A binder for this site has to satisfy an extended stretch of polar backbone while accommodating closely spaced acidic and basic side chains and a few hydrophobic ones. Covering a polar group costs it its water, so the chemical problem is what to offer in exchange. The target is a phosphotyrosine protein phosphatase I domain-containing protein from Desulfuribacillus stibiiarsenatis. All structures and binding effects here are computed, and none has been measured.

Target sequence: MKILFVCTGNTCRSPMAERITRNLVEKDNLNIEVQSAGVSAWDGIEMSENARLVLENRGIHSEDHLSRLVTQDLLDWADLILTMTESHRQSLLMNYQTKDNVYNLWDYTYNERTDVLDPFGGSYQIYDQCAKALENVIQDLLKKLRSY

Starting minibinder: MFQVSFFLEGFLIATIYANPGEELKKSQFERVYKDATEGGAEPITVIFNDGTIEISKNKKEYKKIEKKVFKQHEKWKKENQ

Modelled complex:
Amino acid sequence: MKILFVCTGNTCRSPMAERITRNLVEKDNLNIEVQSAGVSAWDGIEMSENARLVLENRGIHSEDHLSRLVTQDLLDWADLILTMTESHRQSLLMNYQTKDNVYNLWDYTYNERTDVLDPFGGSYQIYDQCAKALENVIQDLLKKLRSY
Amino acid sequence: MFQVSFFLEGFLIATIYANPGEELKKSQFERVYKDATEGGAEPITVIFNDGTIEISKNKKEYKKIEKKVFKQHEKWKKENQ
Repeated sequence: MKILFVCTGNTCRSPMAERITRNLVEKDNLNIEVQSAGVSAWDGIEMSENARLVLENRGIHSEDHLSRLVTQDLLDWADLILTMTESHRQSLLMNYQTKDNVYNLWDYTYNERTDVLDPFGGSYQIYDQCAKALENVIQDLLKKLRSY
Repeated sequence: MFQVSFFLEGFLIATIYANPGEELKKSQFERVYKDATEGGAEPITVIFNDGTIEISKNKKEYKKIEKKVFKQHEKWKKENQ
């Protein structure tokens, strides 16, 4: 299965989600590939320092991430596209051709109308809260995907 | 749409919302609280659908806010049927 995480800039939320997922997938030896991108990203930007630090403190490799803009080819690669917010989801539906496979991450996992919002500009604690929220939902996402 | 926003240290960390015909779930409030407090921080600032602002310093205060949100949502549903 191929999963694409999407946020705005691909320097905070979506690369954290990607790396947390990859770490759990490797630990459990799951057949899942994961990538991330941003709806308004510049290509080639490193992950935010606090995003990198919260991942490092969890033992998760992060130093080779470079941001990238969403492309049609990347959307076509994905079996499942998971956005950080409903606004990201609507942006993809408006601007690209999709396969009825674009969901808000919390809505897909829990059937709950909840957005996780941008930690950018926040303290380490704000990024840590974001990382914990992502860990919790991704653990439950992977349980859901194993059931089917 | 009915929505409630949650802030930590002045940063918007989550939004819970419901479109017409949808219900809010207590599990949404429980997840926001768990994610916020396991990340090590209270107080949580809550902005209600009507713009009312309340601050939760502990779980007891958070649950009182949750009850107020559900009550407000019930009124909103009657007005937006």

Below, residues numbered up to 81 belong to the binder, and those with higher numbers belong to the target. In the starting model, the binder's second strand pairs with the target's backbone at R113 and D115, while its first helix runs past E112, K132 and N136. Each mutant is made from, and compared with, the working design, meaning the best one so far.

## Mutant 1: F11H and G39A

Replacing F11 with histidine and G39 with alanine is predicted to boost binding. On the second strand, F11 lies against G121, G122 and I126. H11 keeps I126, meets P119 and hydrogen-bonds to the backbone of D118, so a polar ring may suit this loop. On the helix, A39 reaches D128 and Q129, where glycine only grazes Q125. I13 also gains a backbone hydrogen bond with L117. Both replacements are carried forward, their shares unknown.

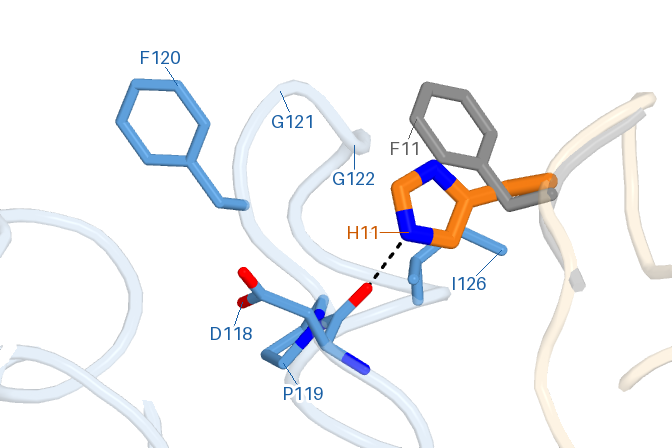
F11H beside the target's D118 to G122 and I126, with the old side chain gray, the new one orange and target residues blue. Dashes in these pictures mark polar contacts in a single prediction; some don't hold up in repeat predictions, and the text doesn't count them.

## Mutant 2: V32I and A41L

With V32I and A41L, the modelled interface improves greatly. Helix position 32 has no lasting target contact either way. In the loop beyond it, leucine extends alanine's contact with Q125 to I126 and Q129, and I13 now touches I126 too. Better burial of this hydrophobic side chain is a plausible cause, though an indirect effect of I32 cannot be excluded. The working design takes both.

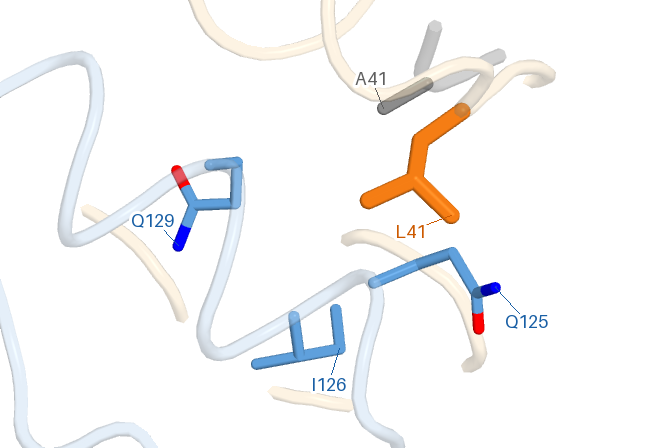
A41L with the target's Q125, I126 and Q129.

## Mutant 3: D35S

The single helix replacement D35S is favored by the calculation. Aspartate touches A133 and hydrogen-bonds to N136. Serine bonds to Q129 instead and nestles against Q129, K132 and A133. A small, neutral hydroxyl is probably easier to bury here than a carboxylate. S35 is retained.

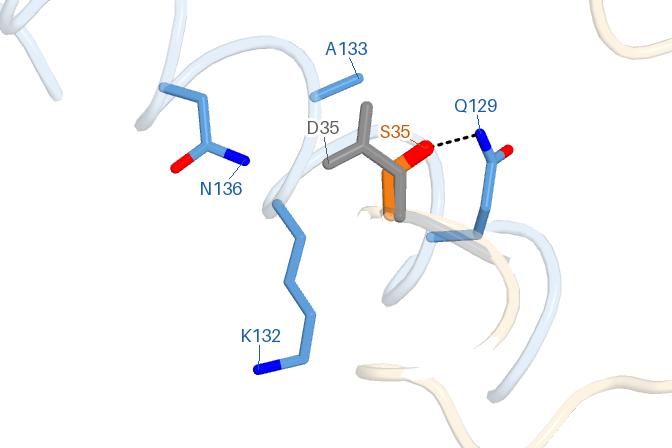
D35S with the target's Q129, K132, A133 and N136.

## Mutant 4: L12P, A14Q and T15A

Computed binding goes up when L12P, A14Q and T15A are made together in the second strand. P12 preserves leucine's contact with L117. Q14 hydrogen-bonds to Q129, beyond alanine's reach, and A15 keeps the backbone bond with D115 while adding contact with L117. Nearby, H11 gains a bond to the F120 backbone, and Y17 meets E86 and D115. The strand seems better seated, but no one replacement can take the credit. All three join the working design.

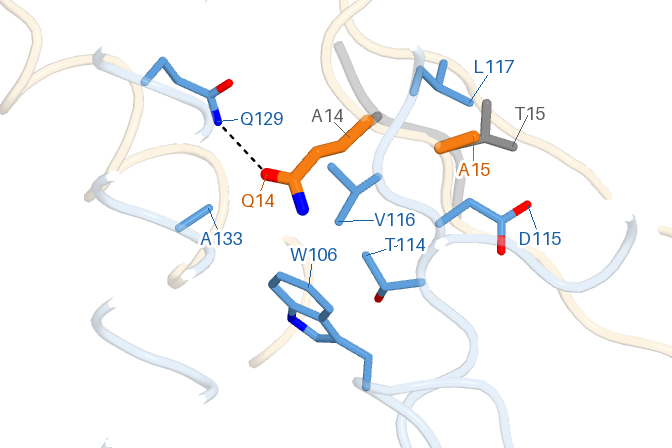
T15A and A14Q near the target's T114 to L117, Q129 and A133.

## Mutant 5: Q14P and L41K

The combination of Q14P and L41K is strongly disfavored by the calculation. It yields no reliable model of the complex, so there are no new contacts to read. Proline cannot reproduce the Q14 bond to Q129 and may distort the middle of the strand, while lysine puts a charge where leucine covers I126. Either could be responsible, and neither is kept.

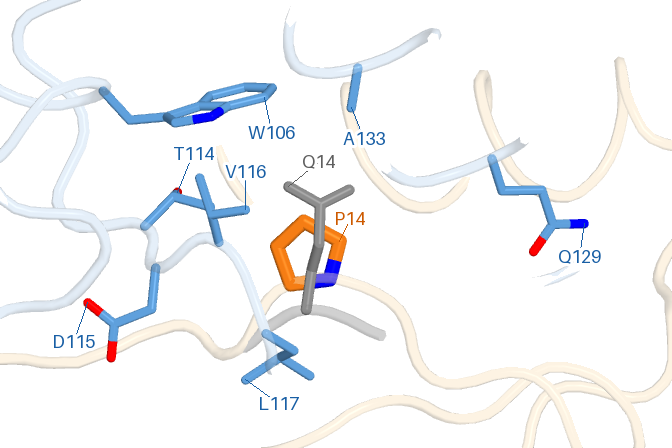
Q14P with the target's T114 to L117 and Q129.

## Mutant 6: I16R, E22Y and R31G

Together, I16R, E22Y and R31G are predicted to diminish binding sharply. On the strand, R16 stays against T114 and adds a salt bridge with E112. In the following loop, Y22 still touches R113 but cannot form glutamate's salt bridge. G31 gives up arginine's contacts with Y110 and E112, and glycine may also loosen the helix. The new ion pair evidently fails to compensate, and the working design stands.

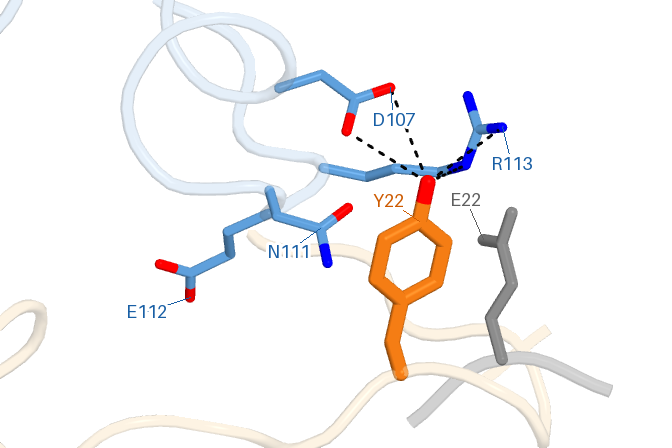
E22Y beside the target's N111, E112 and R113.

## Mutant 7: Q28L

Computed binding goes down steeply with Q28L. From the helix, glutamine hydrogen-bonds to T114 and to the backbone of R113. Leucine lies against E112 and T114 but can make neither bond, and other interface bonds rearrange. This isolated replacement suggests that the spot needs polar partners, which a hydrocarbon of similar size cannot supply. Q28 stays.

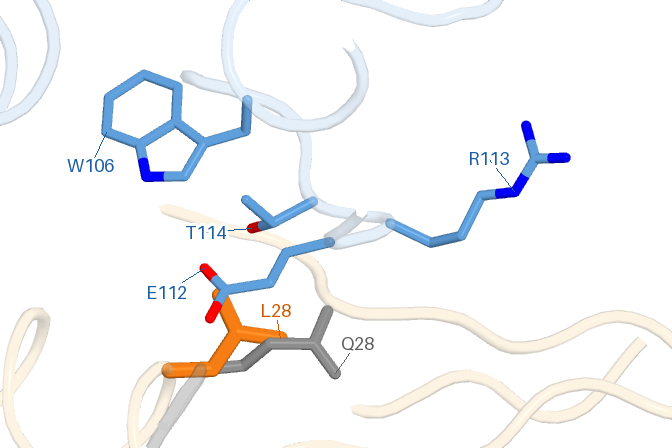
Q28L with the target's W106, E112, R113 and T114.

## Mutant 8: I16D and A36T

Pairing I16D with A36T is predicted to be harmful. D16 turns a nonpolar contact with T114 into a hydrogen bond, and T36, on the helix, presses more closely on Q129. Meanwhile, the H11 bond to F120, the P12 contact with L117 and the Q14 bond to Q129 disappear. Aspartate's poor fit to strands or crowding by threonine could explain the shift. Both are dropped.

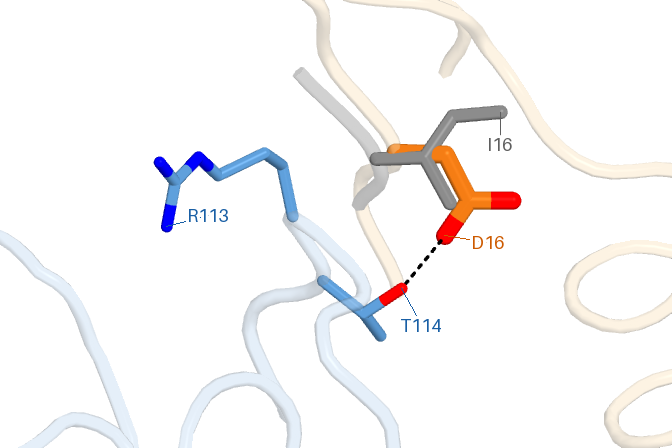
I16D beside the target's R113 and T114.

## Mutant 9: I13R and L41Y

The modelled interface deteriorates badly with I13R and L41Y. I13 pairs its backbone with L117 and rests against I126 and Q129. R13 bonds to the backbone of D118 and F120 instead, and H11 loses its own bond to F120. Y41 keeps I126 but trades Q125 for a hydrogen bond to S123. New hydrogen bonds may be poor payment for disturbed strand pairing and aliphatic contacts. The pair is discarded.

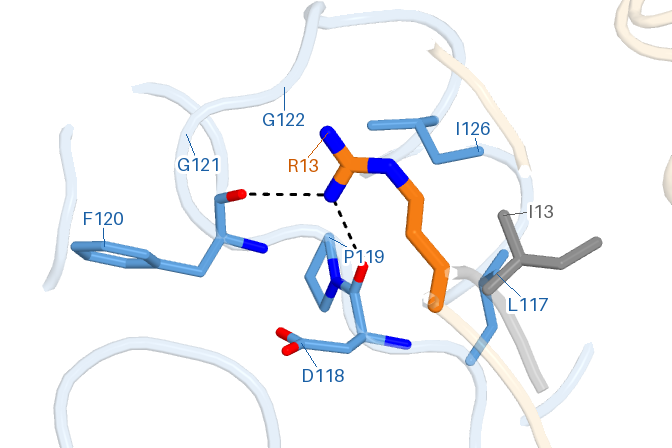
I13R with the target's L117 to G122 and I126, the old binder laid onto the new pose.

## Mutant 10: Q14M

Computed binding is essentially unchanged by Q14M. Methionine gives up the hydrogen bond to Q129 and reaches W106 and A133. The bond is therefore dispensable in the model, perhaps because nonpolar contact makes up for it. Without a gain, the working design keeps Q14.

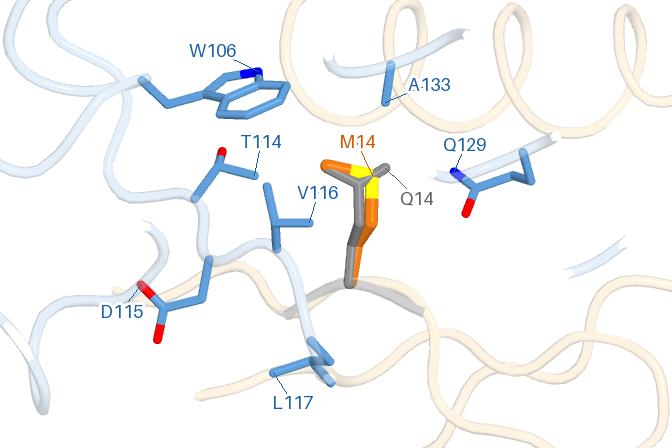
Q14M among the target's W106, Q129 and A133.

## Mutant 11: Q14N and Y17D

Q14N combined with Y17D is disfavored by the calculation. N14 still bonds to Q129 and adds the D115 backbone. At the strand's end, D17 keeps the backbone pairing and forms a salt bridge with R113, but loses tyrosine's contacts with E86 and T114 and brings its charge close to D115. Repulsion and lost surface are likely culprits, although the two replacements are not separated. Neither goes forward.

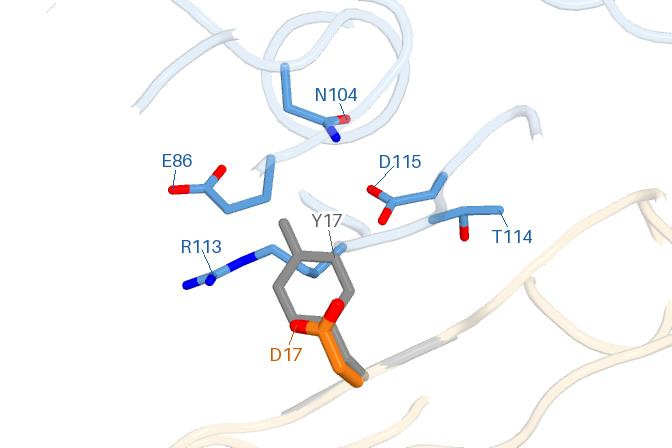
Y17D with the target's E86, R113, T114 and D115.

## Mutant 12: Y17F

Y17F is predicted to be harmless, with no clear benefit. Phenylalanine covers E86, R113, T114 and D115 just as tyrosine does, and the backbone bond survives. The ring appears to matter more than its hydroxyl. Y17 remains.

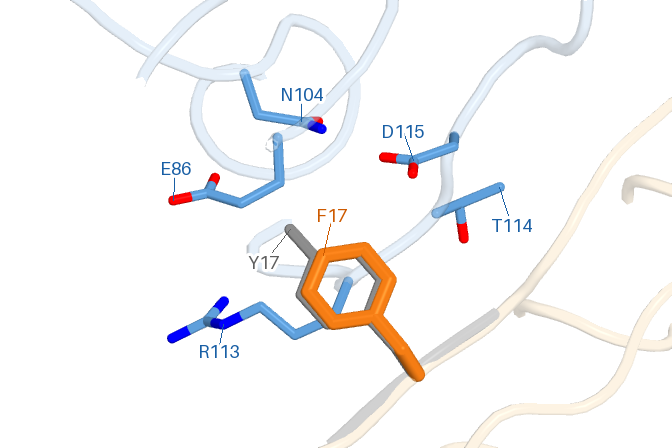
Y17F with the target's E86, R113, T114 and D115.

## Mutant 13: K34M and E38Q

The helix replacements K34M and E38Q leave computed binding about level. M34 settles against N136, which lysine only brushes. Q38 stays beside K132 and adds a hydrogen bond to N136. Extra contacts at this edge bring no net reward, so the working design is unchanged.

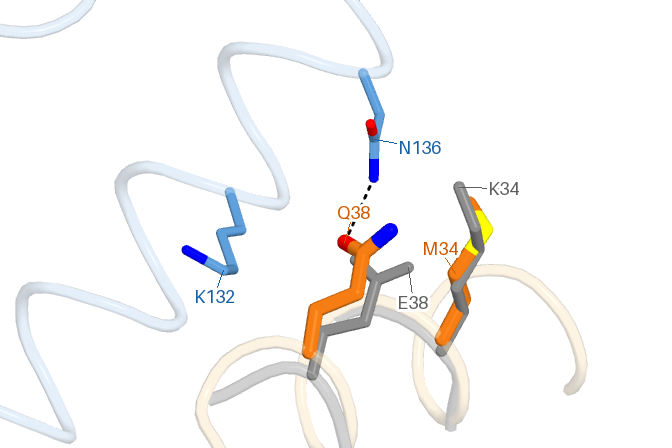
E38Q and K34M beside the target's K132 and N136.

## Mutant 14: R31M

On its own, R31M is predicted to diminish binding. Methionine keeps the contact with Y110 and gains W106, but the salt bridge to E112 is gone. Nonpolar contact apparently cannot substitute for this ion pair, which also fits the earlier mutant carrying R31G. Arginine is kept.

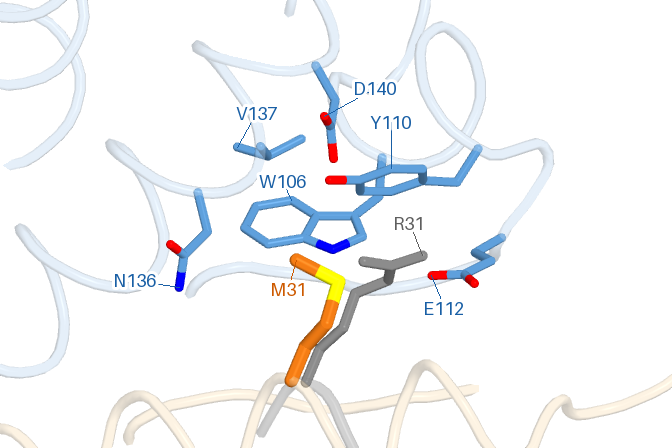
R31M with the target's W106, Y110 and E112.

## Mutant 15: A15R

The calculation is indifferent to A15R. Arginine preserves the backbone bond with D115 and the contact with L117, and adds a salt bridge to D115. The cost of desolvating and ordering a long side chain may cancel that gain. A15 stays in place.

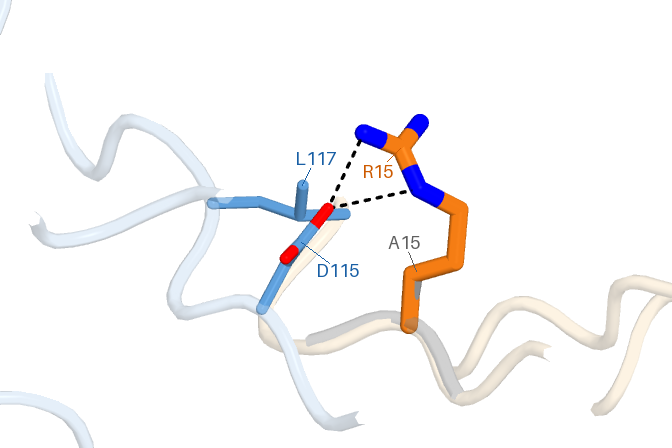
A15R beside the target's D115 and L117.

## Mutant 16: E22D and A39H

With E22D and A39H, the modelled interface neither improves nor deteriorates appreciably. The shorter D22 still forms a salt bridge with R113. H39 only skims Q125 and D128, where alanine sits against D128 and Q129, and L41 loses Q125. These small losses seem tolerable, but the pair is not adopted.

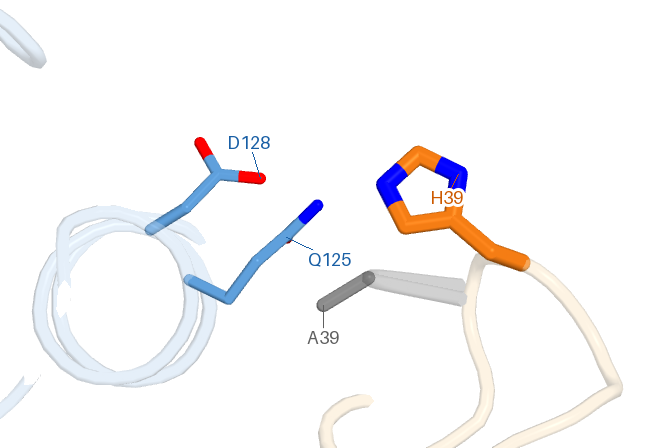
A39H near the target's Q125 and D128, the old binder laid onto the new pose.

## Mutant 17: S27P and E38K

Computed binding goes down with S27P and E38K, both in the helix. Proline cannot make serine's hydrogen bond to E112. K38 leaves K132, as might be expected of like charges. Either change could account for the decline, and both are set aside.

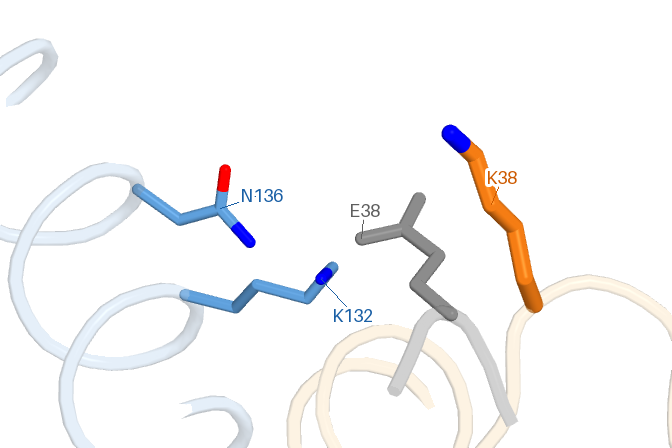
E38K with the target's K132 and N136.

## What the target asks of a binder

The best design overall is mutant 4, which carries F11H, L12P, A14Q, T15A, V32I, D35S, G39A and A41L. Its interface is modelled with confidence, and its predicted binding is far better than that of the starting design.

Final sequence: MFQVSFFLEGHPIQAIYANPGEELKKSQFERIYKSATEAGLEPITVIFNDGTIEISKNKKEYKKIEKKVFKQHEKWKKENQ

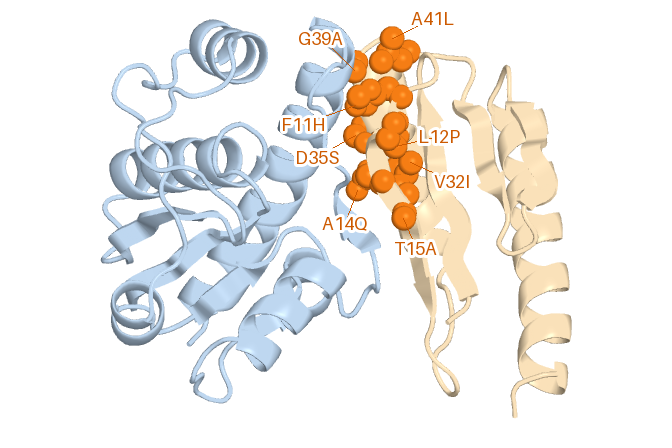
The whole final complex, with the target pale blue, the binder pale orange and the side chains that differ from the start as orange spheres.

The predictions favor a binder strand whose positions 13, 15 and 17 pair with the backbone of L117, D115 and R113. Around this pairing they favor histidine at 11 facing the D118 to F120 loop, aliphatic side chains at 13 and 41 over I126, and an aromatic ring at 17, though most of these preferences rest on combined replacements. Single replacements give firmer guidance for the helix: a hydrogen-bonding glutamine at 28, an arginine at 31 to meet E112, and a small, neutral serine at 35.

Position 14 accepts glutamine or methionine, and position 15 alanine or arginine. The calculations argue against nonpolar substitutes at 28 and 31. Less certainly, they argue against proline at 14 or 27, an acid near D115, a base near K132, and charged side chains at 13, 16 or 41. Throughout, they favor preserving the strand pairing and its polar supports over simply adding hydrogen bonds or salt bridges.